Researcher: Which surface of the copper-sensing transcriptional repressor RicR, from Actinomycetes, does this 65-residue minibinder cover?

Target: MRNADAATQKRILNRLKRARGQLDAVINAVEGDSSCREVVTQLSAVSTALDRAGFAIVSTAMQYCIADPEKTAEEEDGLTVEELEKLFLSLS

Starting binder: MNLPEQALILYRQIREGLEDVIDIADREPGSVTRGTYELWLRLHAEVEDMIAVNEAMIRAIEAAQ

Modelled complex:
């Protein structure tokens, strides 16, 4: 990731921090016996934040695979272009 | 720290939170709807996949150095 990507990196991390904070709120709501509607609403927000962060990260990973296809093809990291495509579709 | 390292920290914290709410549901069956429980399991699996993605990116970056 280069300096030109700094705003994108910050946006991804902020989405993850938001998801973490919203999940903390879900935990508190469950422990505090909050209404089912409140729990579902907060969980939907967590899901949205995770999907958006995941999409951006998977897009970045796919760009890295294209930039260095030999290293990606030979590594035993468990991440192929096909696996990344499946993750991309599940998050979109 | 680079993006995958910072994301990995956050994803691991999120995984811990999801495991906490899943554990509550496991101890108290019926405390949440089946749909809510299944969504927590799906989010946990998504987070596990994203942890693997970020770990792989870290290895690739380190190998390039």
């Amino acid at each position: 990731m280069r300096n030109a990507d700094a705003a994108t990196q910050k946006r991804i991390l902020n989405r993850l921090k938001r998801a973490r904070g919203q999940l903390d709120a879900v935990i508190n709501a469950v422990e505090g016996d909050s209404s089912c509607r409140e729990v579902v609403t907060q969980l939907s927000a967590v899901s949205t934040a995770l999907d958006r962060a995941g999409f951006a990260i998977v897009s970045t990973a796919m760009q890295y695979c294209i930039a260095d296809p030999e290293k990606t093809a030979e590594e035993e990291d468990g991440l192929t272009v096909e696996e990344l495509e499946k993750l991309f579709l599940s998050l979109s | 720290m680079n993006l995958p390292e910072q994301a990995l920290i956050l994803y691991r914290q999120i995984r811990e939170g999801l495991e906490d709410v899943i554990d509550i549901a496991d101890r108290e069956p019926g405390s949440v709807t089946r749909g809510t429980y299944e969504l927590w399991l799906r989010l946990h699996a998504e987070v596990e996949d994203m942890i693997a993605v970020n770990e792989a990116m870290i290895r690739a970056i380190e190998a390039a150095q």

Modeller: Its two helices lie across a mostly helical surface, where hydrophobic side chains are interspersed with charged ones. The structures and binding effects, however believable, are computed rather than measured.

Researcher: What happens with binder substitutions L3R, I61Y and A64G?

Modeller: Predicted affinity falls sharply. Binder Leu3, in the first helix, rests against target Gln9, Ile12 and Leu13, while the other two positions only graze the target. Arginine may suit that largely nonpolar patch poorly, but this candidate has no reliable pose to check.

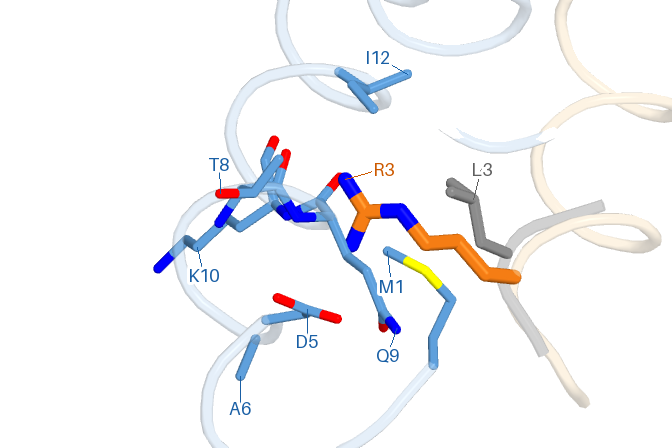
L3R near target Gln9 and Ile12, with the old side chain gray, the new one orange and target residues blue. Here and below, any dashes link polar atoms that lie close in one sampled model; a bond that most other predictions lack is treated as absent in the text.

Researcher: And L10F, Q13W and V21I, all in the first helix?

Modeller: That candidate is far inferior to the start by the score. Originally, binder Leu10 and Gln13 meet target Arg20, the glutamine through a hydrogen bond, and binder Val21 touches target Ile27. Larger side chains might crowd this face, though their placement is uncertain.

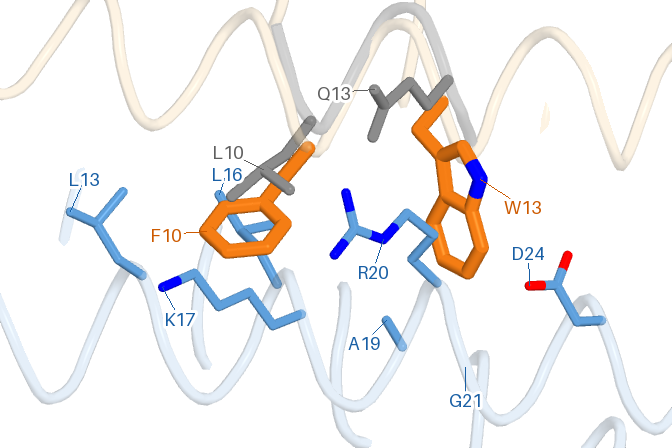
L10F and Q13W near target Leu16, Lys17 and Arg20.

Researcher: What about A60R, near the end of the second helix?

Modeller: Predicted affinity rises greatly. Alanine contacts only target Tyr64. Arginine also reaches target Lys71 and Leu79, hydrogen bonds to Thr72 and forms a salt bridge with Asp77. Its length and positive charge seem well matched to the acidic loop there. This becomes the current lead.

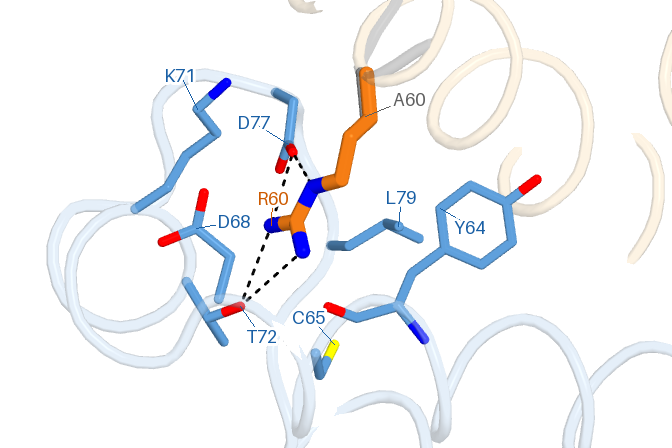
A60R with target Tyr64, Thr72 and Asp77.

Researcher: Suppose V21A, L39M and L43F are added to it.

Modeller: The result is far inferior by the score. In the current lead, binder Val21 meets target Ile27, binder Leu39 meets target Leu43, and binder Leu43 meets target Ser47 and Leu50. Reshaping them together may spoil the fit, but no dependable structure shows how.

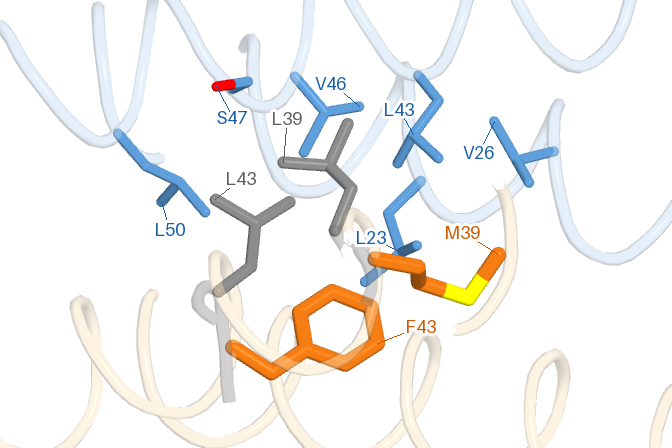
L43F and L39M near target Leu43, Ser47 and Leu50.

Researcher: How do I14W, M57V and I61S fare?

Modeller: Predicted affinity falls steeply, and the pose is uncertain. Tryptophan may be too large where binder Ile14 fits against target Arg20 and Leu50. The other substitutions shorten side chains that cover target Ala61, Leu79 and Tyr64, so any of them could contribute.

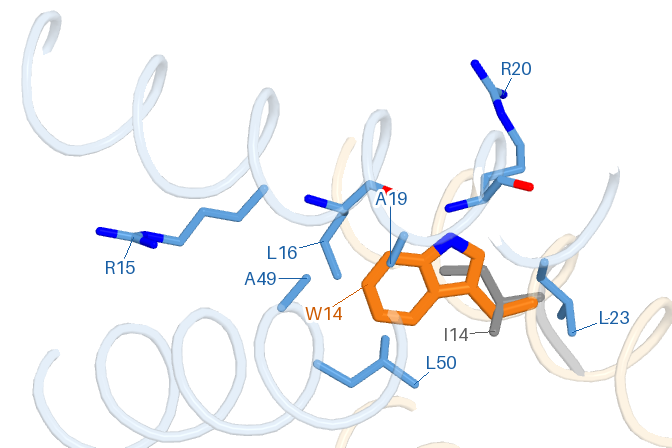
I14W near target Leu16, Arg20 and Leu50.

Researcher: What do G17K, S31K and W40L do?

Modeller: They give a candidate superior by the score. Binder Gly17 hardly reaches the target, whereas lysine lies along target Arg20, Leu23 and Ile27 and pairs its charge with Asp24. In the binder's loop, Lys31 gains a hydrogen bond to the backbone of target Val30. Binder Leu40 keeps tryptophan's contact with target Leu43 but loses Val30. The credit is shared, and all three carry forward.

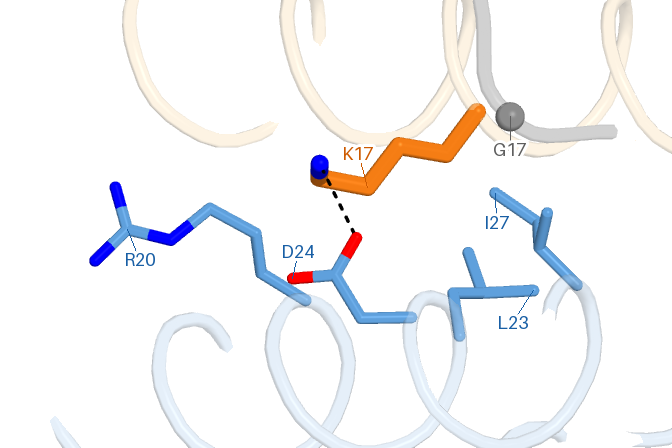
G17K with target Arg20, Leu23, Asp24 and Ile27.

Researcher: And D20T, K31R and M50L?

Modeller: Predicted affinity rises. Binder Thr20 settles against target Ile27, which aspartate only brushes, and threonine's methyl group plausibly suits that nonpolar neighbour. Binder Arg31 keeps lysine's contacts, while binder Leu50 stays on target Gly54 and Ile57 but leaves Val58. Their separate effects are unknown, and all join the current lead.

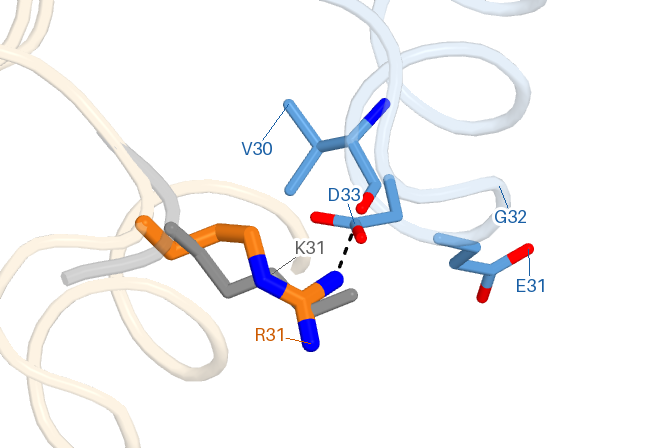
K31R with target Val30 and Glu31.

Researcher: What comes of K17V, L40V and M57Q?

Modeller: By the score, this is far inferior. Valine cannot reproduce binder Lys17's salt bridge, binder Leu40 is shortened, and a polar amide replaces binder Met57 against target Ala61, Tyr64 and Leu79. Each is a possible cause, with no trustworthy pose to choose among them.

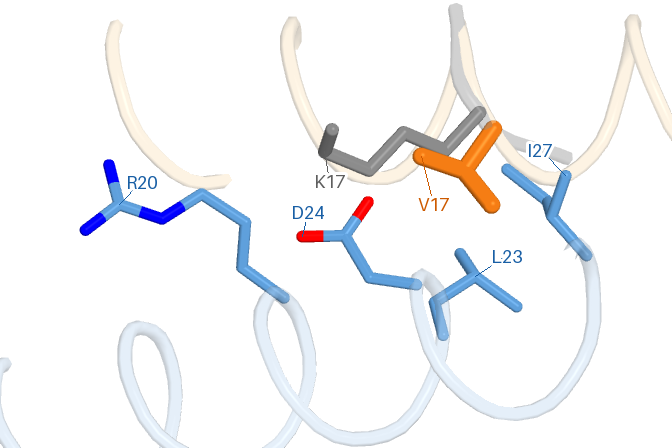
K17V near target Asp24 and Ile27.

Researcher: What does Q13W do alone?

Modeller: Predicted affinity falls heavily, leaving no convincing bound structure. Binder Gln13's hydrogen bond to target Arg20 may be important, or the indole may not fit. This substitution could also account for the earlier result with L10F and V21I, though that doesn't clear those two.

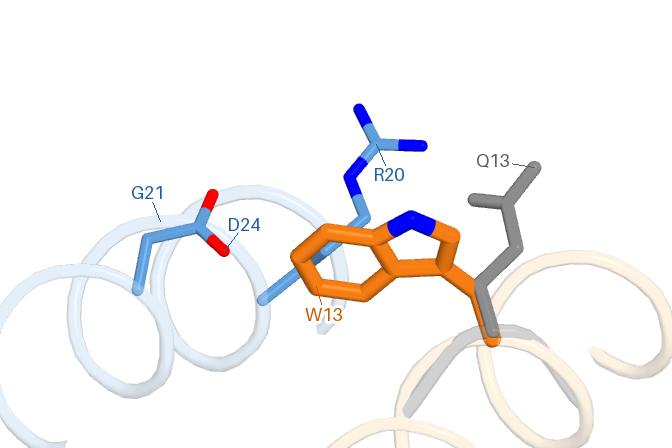
Q13W near target Arg20, Gly21 and Asp24.

Researcher: How about L40A, E46D and A56S?

Modeller: The candidate is inferior by the score. Binder Ala40 nearly loses target Leu43, and binder Asp46, like the glutamate before it, sits near negatively charged target Asp51. Binder Ser56 gains a hydrogen bond to target Asp77, but elsewhere binder Val21 leaves target Val26 and Ile27. Lost packing may outweigh the new bond.

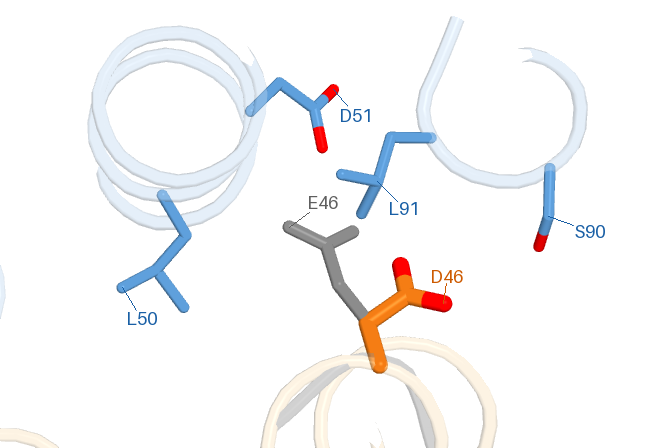
E46D with target Asp51 and Leu91.

Researcher: And R42G, in the second helix?

Modeller: Predicted affinity falls. Binder Arg42 hydrogen bonds to target Ser47 and forms a salt bridge with Asp51, while glycine makes no stable contact. That loss is a likely reason, and glycine may also loosen the helix.

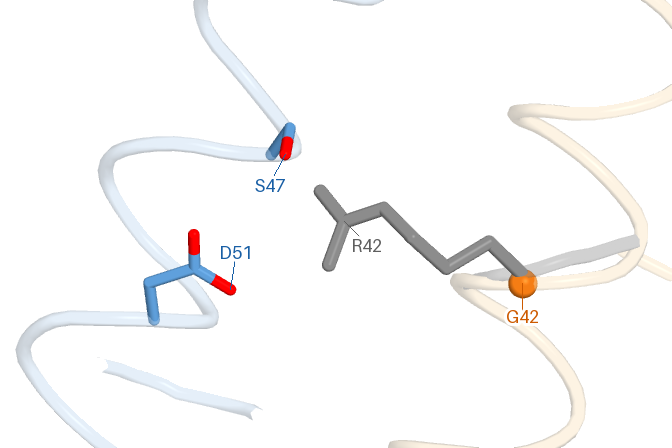
R42G with target Ser47 and Asp51.

Researcher: What is the effect of L50F?

Modeller: Predicted affinity is essentially unchanged. The ring keeps leucine's contacts with target Gly54 and Ile57 and adds Val58, Leu87 and Leu91, but binder Arg42 loses its salt bridge. These changes may cancel, and the current lead keeps leucine.

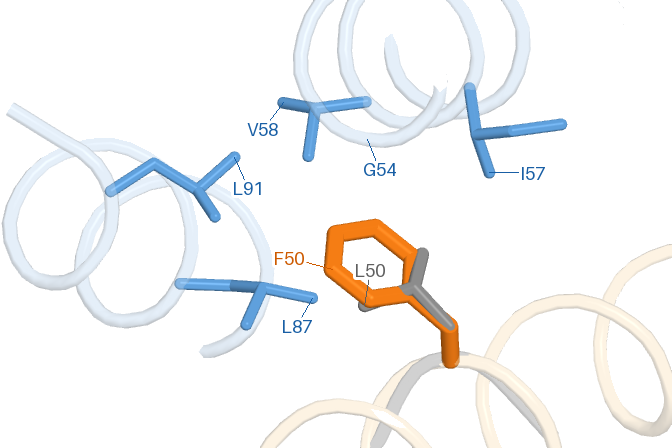
L50F with target Ile57, Val58, Leu87 and Leu91.

Researcher: What about I14E, R31K and D49T?

Modeller: That combination is far inferior by the score, with no reliable placement. Binder Ile14 nestles among target Leu16, Leu23 and Leu50, where burying a carboxylate is probably costly. Lysine is tolerated at binder position 31 in an earlier lead, but replacing binder Asp49, against target Leu87, could also matter.

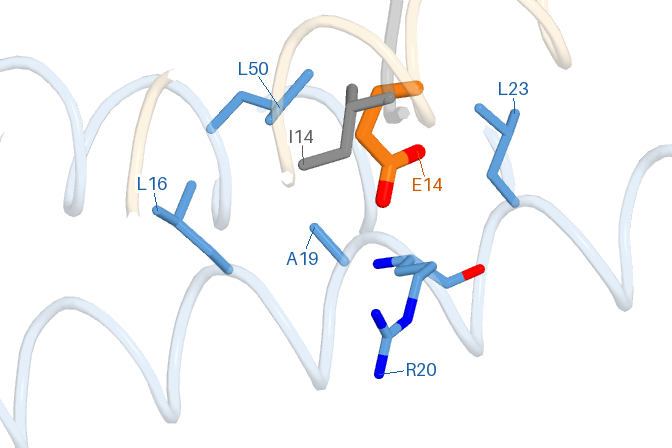
I14E near target Leu16, Leu23 and Leu50.

Researcher: How does A56Y compare?

Modeller: It is inferior by the score. Binder Ala56 sits against target loop residues Gly78 and Leu79. Tyrosine instead reaches target Tyr64, Cys65 and Thr72, while binder Arg60 loses its salt bridge to target Asp77. The ring appears to gain contacts at its neighbour's expense.

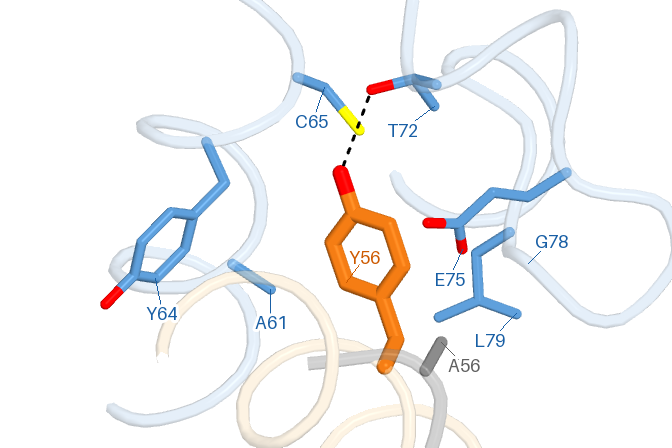
A56Y with target Tyr64, Cys65 and Thr72.

Researcher: And K17E?

Modeller: There is a large fall in predicted affinity. Glutamate still touches target Leu23 and Ile27, but puts a negative charge beside Asp24, lysine's former partner. Although some contacts shift elsewhere, this single substitution suggests that charge matters at binder position 17.

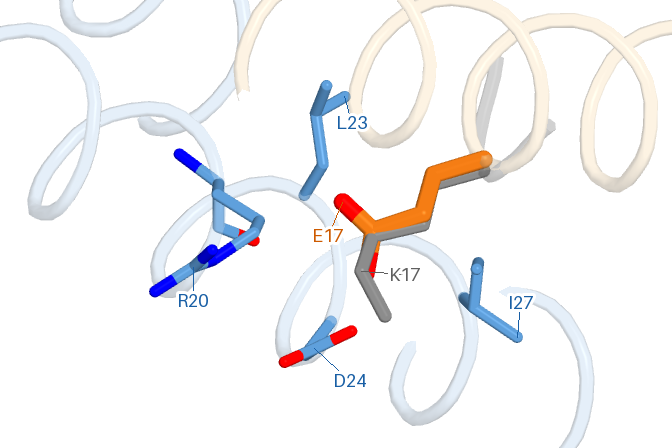
K17E with target Leu23, Asp24 and Ile27.

Researcher: What happens with Q6L, T36I and R60W?

Modeller: The candidate is far inferior by the score. Binder Leu6 keeps glutamine's contact with target Leu13, and binder Ile36 gains packing against target Cys36, Val39 and Val40. Binder Trp60, however, touches only target Tyr64. Losing arginine's polar network is a plausible cause, though it isn't isolated here.

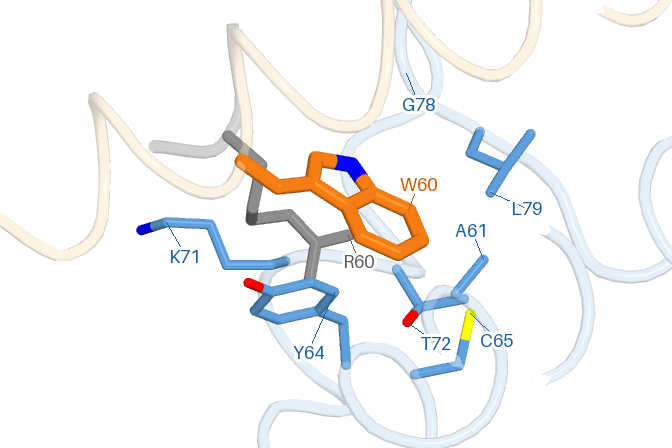
R60W with target Tyr64, Thr72 and Leu79.

Researcher: And R31N, L43Y and R60Q?

Modeller: Predicted affinity falls a long way. Binder Asn31 preserves the backbone bond to target Val30, and binder Tyr43 hydrogen bonds to target Asp51, which binder Arg42 no longer pairs with. Binder Gln60 retains hydrogen bonds to target Tyr64 and Thr72 but loses Asp77. Neutral hydrogen bonds may be poor replacements for those salt bridges.

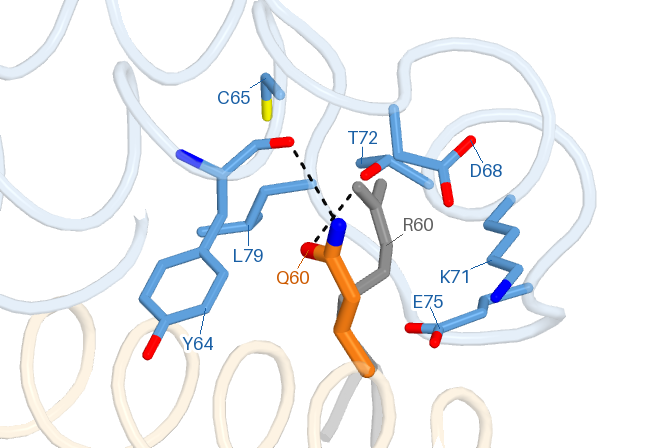
R60Q with target Tyr64 and Thr72.

Researcher: Which design ranks highest overall?

Modeller: The current lead, carrying G17K, D20T, S31R, W40L, M50L and A60R relative to the start. It is far superior to the start by the score, with a confidently predicted interface.

Its sequence: MNLPEQALILYRQIREKLETVIDIADREPGRVTRGTYELLLRLHAEVEDLIAVNEAMIRRIEAAQ

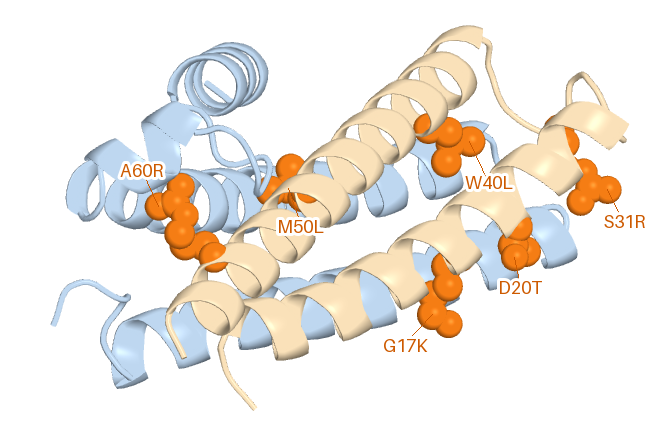
The final complex, with the target pale blue, the binder pale orange and side chains that differ from the start as orange spheres.

Researcher: So what does this target want from a binder?

Modeller: The predictions favor long, positive side chains at binder positions 17, 42 and 60, facing target Asp24, Asp51 and Asp77 respectively. Single substitutions support each, as they do binder Gln13 beside target Arg20 and a small residue at binder position 56. Combined substitutions suggest, less firmly, keeping medium-sized hydrophobic side chains at binder positions 14, 21, 40 and 57, while position 50 accepts leucine or phenylalanine. On the binder, the predictions favor avoiding negative charge at 17 and probably 14, bulky rings at 13 and 56, and extra packing that costs a salt bridge.